The target was a DUF192 domain-containing protein from the Terrabacteria group, possibly just one domain of it, and the starting design was a 93-residue minibinder. Nobody measured binding here: every structure and outcome came from computational prediction.

Target: MKATNFTRKTVLAQQVRTAFSFAERLVGLICTADFRTGMGLLLVPCSSIHTWFMRYPIDVIFLDRDDRVLKVAHSVPPFRLGPVVRGATKALELPAGVCRATGTEIDDVIEFTFEE

Starting design: PAFLKNEKKAFIKFLQSIVDELKESADPNNPKLIKVAKEMKEIVDEFAKDDENDDLSWTIKMLKKILEKLKESENKELYEVFKLMLKKLEAMQ

The binder lay against the target with two helices. From its first helix, Ala10, Phe11 and Phe14 met the target's Trp52, while Ile18, Glu21 and Leu22 gathered around the target's Phe22. Its fourth helix ran from Glu77 to Leu89, passing the target's Ala23, Leu26, Val27, Ile30 and Phe53. This design was the first incumbent, the best so far, on which changes were made and against which they were judged.

## Candidate 1

With methionine in place of Ala10 and tyrosine in place of both Phe14 and Lys88, the binder was predicted to bind far worse. Phe14 had rested on the target's Leu26, His50 and Trp52, where an added hydroxyl might be costly to bury. But no reliable pose emerged, and any of the changes could have been responsible.

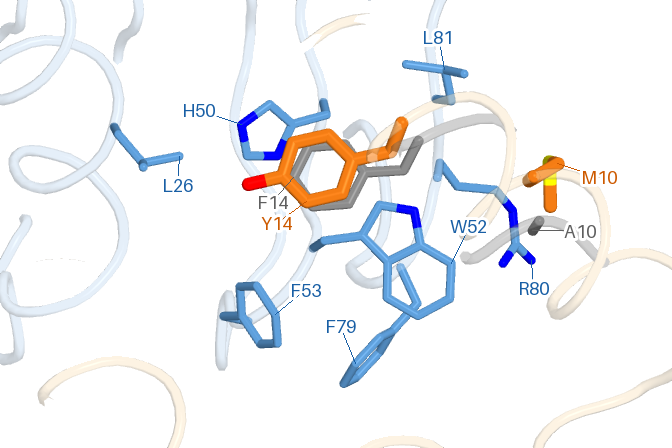
Tyr14 and Met10 near the target's Leu26, His50 and Trp52, with old side chains gray, new ones orange and target residues blue. Here and below, any dashes link polar atoms that lie close in one sampled model; the text goes by what most predictions agree on, which may be fewer bonds.

## Candidate 2

Next came lysine in place of Glu21, isoleucine in place of Leu78, leucine in place of Met85 and histidine in place of Lys88. Predicted binding was much worse, and the placement uncertain. Glu21 had formed a salt bridge with the target's Arg25, so reversing its charge was one plausible cost.

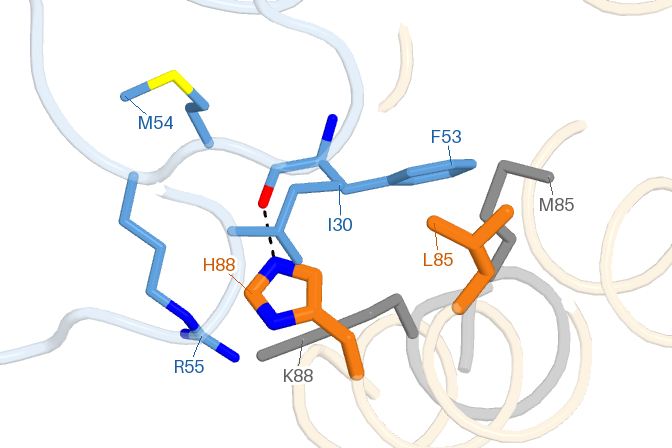
His88 and Leu85 beside the target's Ile30, Phe53 and Arg55.

## Candidate 3

Tryptophan in place of Glu21, tyrosine in place of Met85, histidine in place of Lys88 and phenylalanine in place of Leu89 gave worse predicted binding. The last three positions had all touched the target's Phe53. Rigid rings may have crowded it, though the model found no convincing pose to show this.

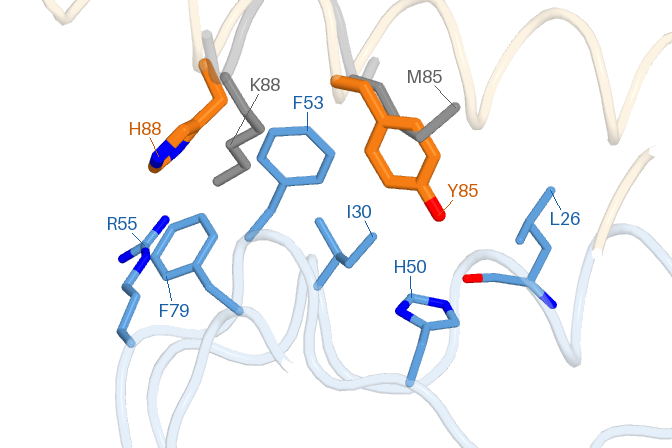
Tyr85 and His88 near the target's Phe53 and Arg55, with the candidate laid onto the earlier design's pose.

## Candidate 4

This candidate carried aspartate in place of Glu21, lysine in place of Glu77, isoleucine in place of Val81 and arginine in place of Lys88. It was predicted to bind far worse and could not be placed reliably. Val81 had sat against the target's Ala23, Leu26 and Val27, perhaps with no room to grow, and Arg88 retained a positive charge that had lain near the target's Arg55.

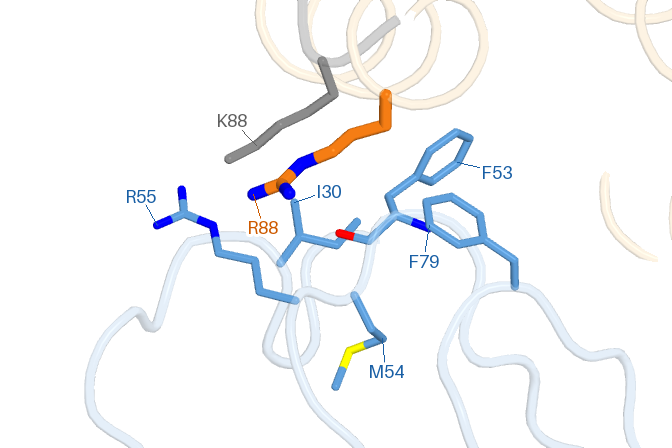
Arg88 with the target's Ile30, Phe53 and Arg55.

## Candidate 5

The model predicted worse binding for alanine in place of both Asp51 and Leu89, methionine in place of Leu56 and isoleucine in place of Met85. Of the old residues, only Met85 and Leu89 had steadily touched the target, both at Phe53. Trimming that nonpolar cover may have hurt, but the new pose was uncertain.

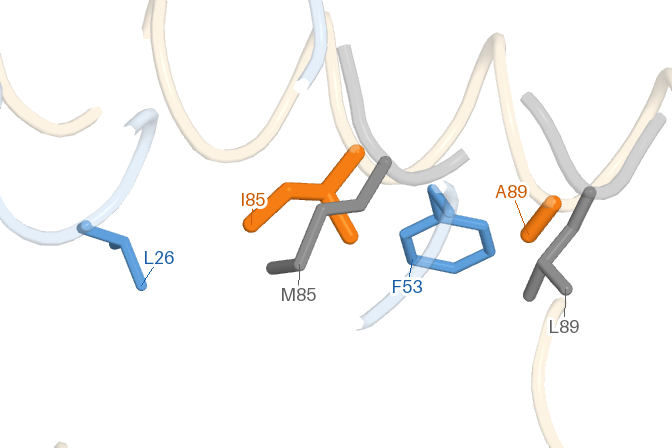
Ile85 and Ala89 near the target's Leu26 and Phe53.

## Candidate 6

Isoleucine in place of Met85, on its own, was predicted to bind worse, again without a dependable pose. In this setting, the shorter, branched side chain may have fitted the target's Phe53 less well than flexible methionine. The starting design remained the incumbent.

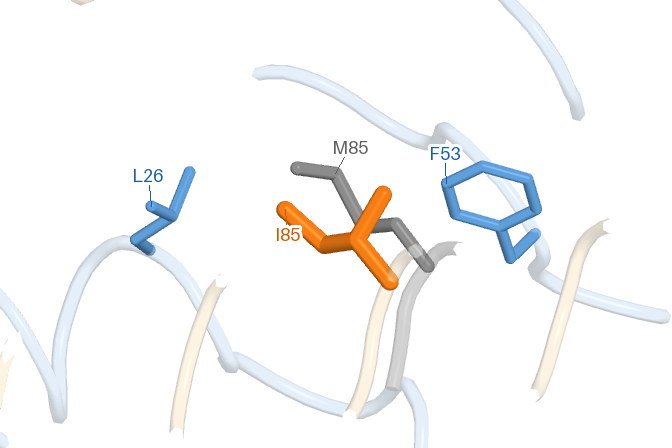
Ile85 with the target's Leu26 and Phe53.

## Candidate 7

Glutamate in place of Ala10, valine in place of Ser17, aspartate in place of Ser25 and alanine in place of Val81 produced a candidate predicted to bind better. It became the incumbent.

Glu10 kept the contact with the target's Trp52, and Val17 packed on the target's Leu81, which serine had only grazed. Asp25, at a previously idle position, touched the target's Phe22 and took over the Arg25 salt bridge from the binder's Glu21. Ala81 retained only the target's Ala23. The binder's Phe82 now reached the target's Leu26 as Phe14 left it, and Met92 reached the target's Phe53. A smaller residue 81 may have let the helix settle differently, but no change could be credited alone.

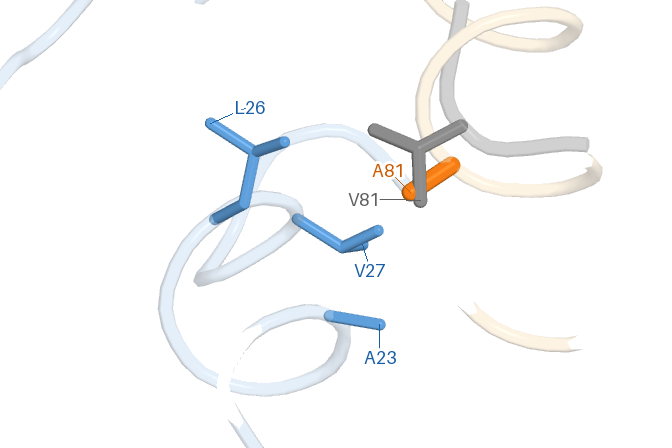
Ala81 facing the target's Ala23, Leu26 and Val27.

## Candidate 8

Glutamine in place of Glu7 and lysine in place of Glu68 left predicted binding about the same, and neither was kept. Position 7 only brushed the target's Trp52 before and after, and position 68 stayed out of steady contact.

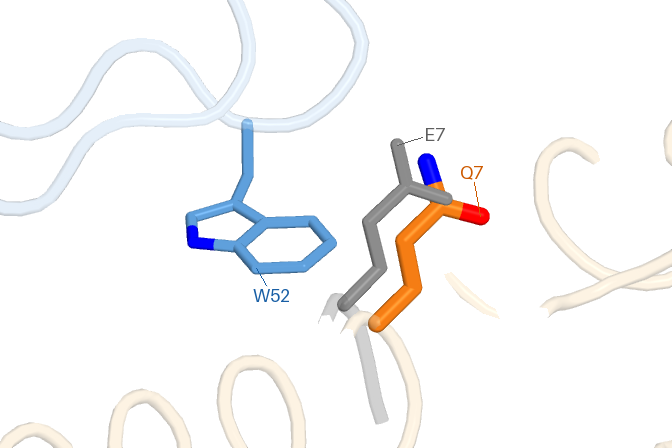
Gln7 near the target's Trp52.

## Candidate 9

Predicted binding became far worse with tyrosine in place of Phe14 and isoleucine in place of Met92, and no pose was trustworthy. Phe14 had lain against the target's His50, Trp52 and Leu81, and Met92 against its Phe53 and Phe79. An unwelcome hydroxyl, a shorter reach or both could explain the loss.

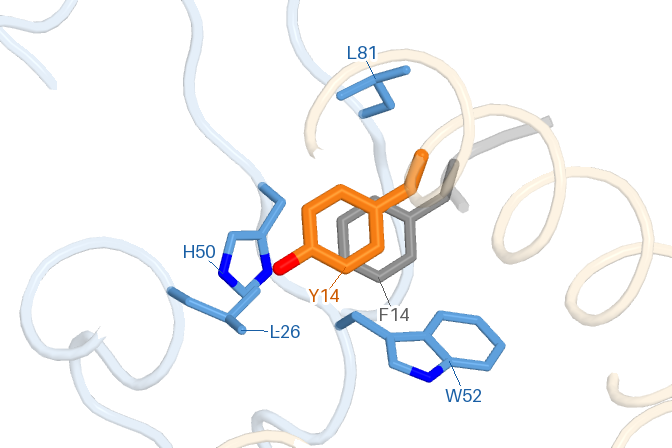
Tyr14 among the target's Leu26, His50, Trp52 and Leu81.

## Candidate 10

A candidate with phenylalanine in place of Asp25 and methionine in place of Leu84 was predicted to bind much worse. Phenylalanine could not replace the salt bridge to the target's Arg25, and methionine may have fitted the target's Val27, Ile30 and Cys31 less snugly than leucine. With the pose unresolved, both remained inferences.

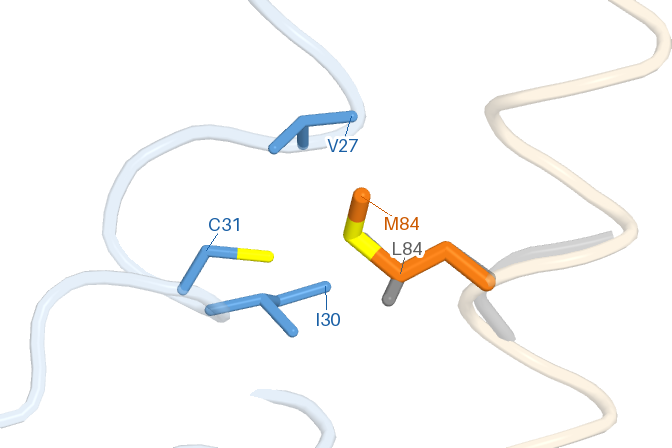
Met84 beside the target's Val27, Ile30 and Cys31.

## Candidate 11

Aspartate in place of Glu21 was predicted to bind about as well as the incumbent, which stayed. Both side chains packed on the target's Phe22. With Asp25 supplying the salt bridge, the length of this acid apparently mattered little.

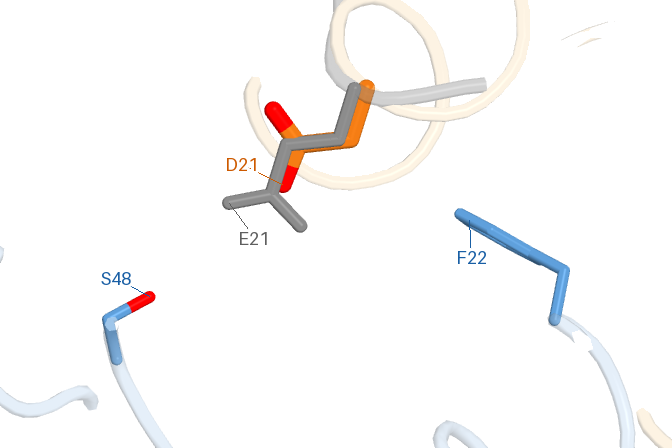
Asp21 with the target's Phe22 and Ser48.

## Candidate 12

For tyrosine in place of Leu84 and isoleucine in place of Met92, the prediction was far worse binding, with no clear placement. Tyrosine may have been too bulky for leucine's seat on the target's Val27, Ile30 and Cys31. Yet Ile92 had also appeared in candidate 9, so it was equally suspect.

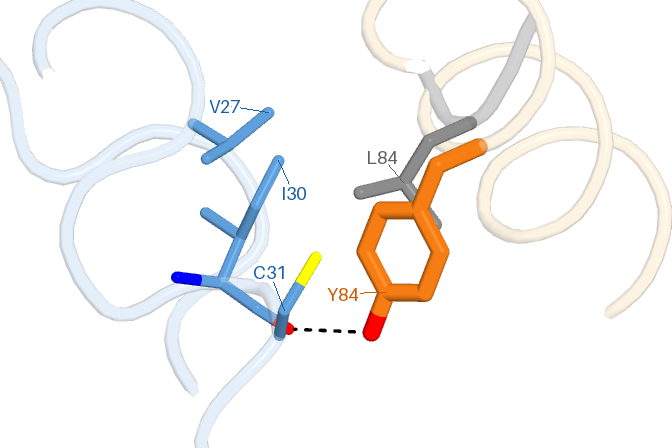
Tyr84 near the target's Val27, Ile30 and Cys31.

## Candidate 13

With serine in place of Leu4, lysine in place of Glu72 and valine in place of Leu78, the binder was predicted to bind better and became the incumbent. Positions 4 and 72 had no steady target contact either way. Val78 still touched the target's Phe22, now joined by the binder's Phe82, perhaps because valine left more room. The binder's Phe14 regained the target's Leu26, while Val17 and Asp25 lost their packing on the target's Leu81 and Phe22, respectively.

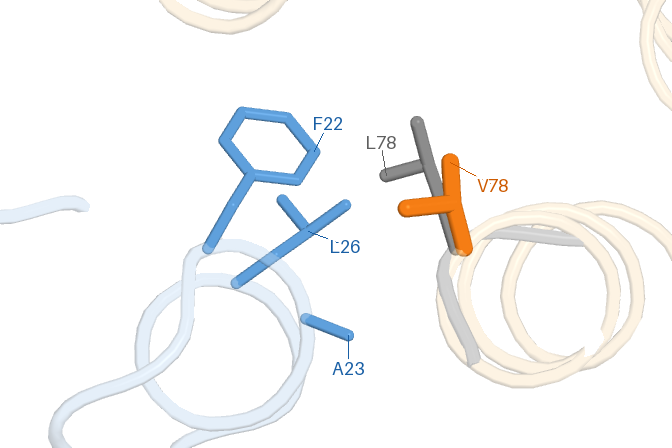
Val78 with the target's Phe22, Ala23 and Leu26.

## Candidate 14

Glutamine in place of Glu7 together with isoleucine in place of Met85 gave better predicted binding, and both were carried forward. Gln7 still only skimmed the target's Trp52, and Ile85 touched the target's Leu26 and Phe53, as methionine had. The binder's Val17 recovered the target's Leu81, while its Phe3, Phe14 and Ile18 each gave up some packing.

These contacts did not readily explain the gain. Isoleucine alone had hurt the starting design, so its effect probably depended on the surrounding sequence.

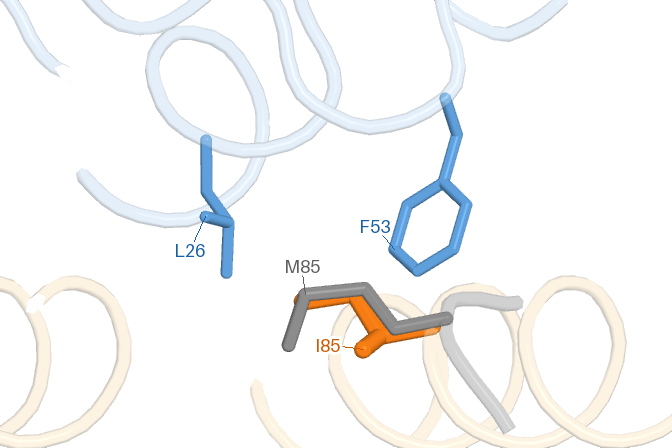
Ile85 beside the target's Leu26 and Phe53.

## Candidate 15

Valine in place of Ile12 made no real difference to predicted binding and was not kept. Neither side chain made steady contact with the target.

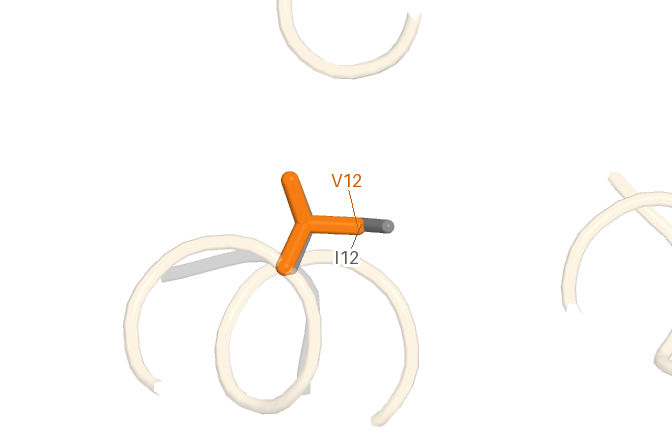
Val12, with no target residue close enough to draw.

## Candidate 16

Tryptophan in place of Ile18, serine in place of Glu77, valine in place of Ile85 and methionine in place of Lys88 left predicted binding roughly level, so the incumbent stood. Trp18 extended beyond the target's Leu26 to its Phe22, Arg25 and His50, and the binder's Glu21 regained its salt bridge. Ser77 gave up glutamate's hydrogen bond to the target's Ser21 and most of its contact with Ala23, but escaped the like charge of the target's Glu24. Val85 and Met88 kept their predecessors' partners. Gains and losses may have cancelled.

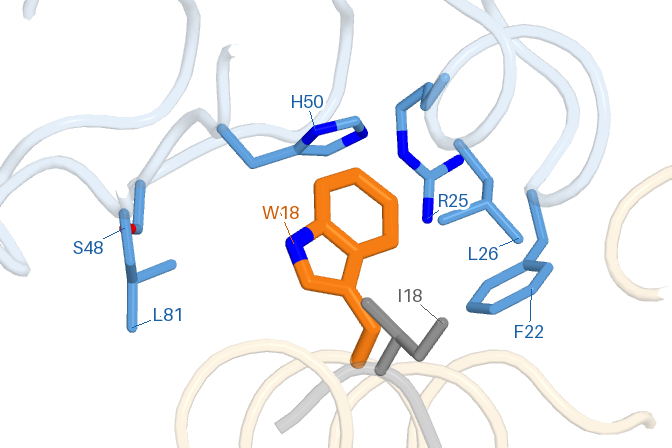
Trp18 among the target's Phe22, Arg25, Leu26 and His50.

## Candidate 17

Aspartate in place of Trp58 was predicted to bind better, and it was kept. Neither residue, on the binder's third helix, steadily touched the target. Elsewhere, the binder's Ile85 lost the target's Leu26, and Lys88 lay close to the target's like-charged Arg55. The contacts offered no explanation, so the benefit was presumably indirect.

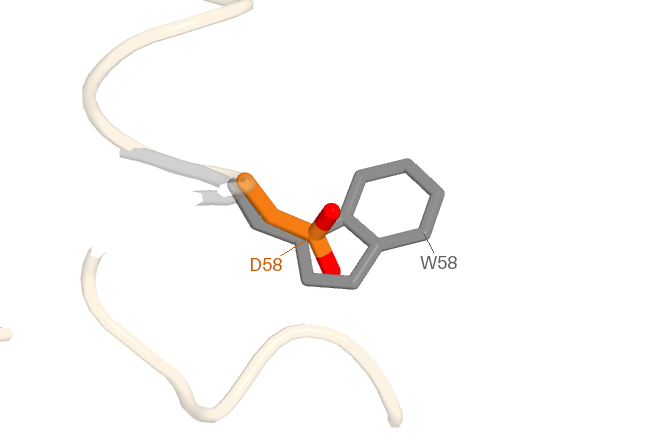
Asp58, with no target residue near enough to show.

## What this target wants

Candidate 17 was the best overall, combining the changes from candidates 7, 13, 14 and 17. It had a confidently modelled interface and was predicted to bind far better than the start.

Final design: PAFSKNQKKEFIKFLQVIVDELKEDADPNNPKLIKVAKEMKEIVDEFAKDDENDDLSDTIKMLKKILEKLKKSENKEVYEAFKLILKKLEAMQ

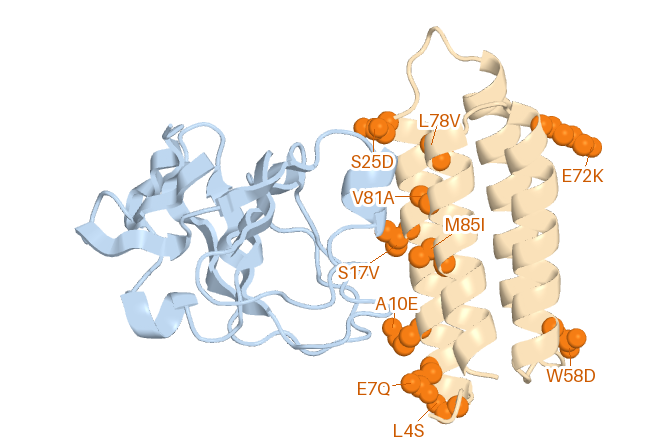
The final complex, with the target pale blue, the binder pale orange and side chains that differ from the start as orange spheres.

The predictions favored a largely nonpolar face on two helices. On the binder's first helix, that meant aromatic Phe11 and Phe14 against the target's Trp52, with aliphatic Val17, Ile18 and Leu22 on the target's Leu81, Leu26 and Phe22. On the fourth, it meant compact Val78 and Ala81 next to Phe82, along the target's Phe22, Ala23 and Leu26. Further on, Leu84 covered the target's Val27, Ile30 and Cys31, and Ile85, Lys88, Leu89 and Met92 surrounded its Phe53. Polar contacts came from the binder's Asp25, pairing with the target's Arg25, and Glu77, hydrogen-bonding to its Ser21.

The predictions argued against tyrosine at binder position 14, replacing Leu84, isoleucine at 92, rings at 88 and leaving the target's Arg25 without an acidic partner, although each was tried only alongside other changes. Extra contacts did not guarantee better predicted binding, and a change disfavored in one design could belong to a better one later.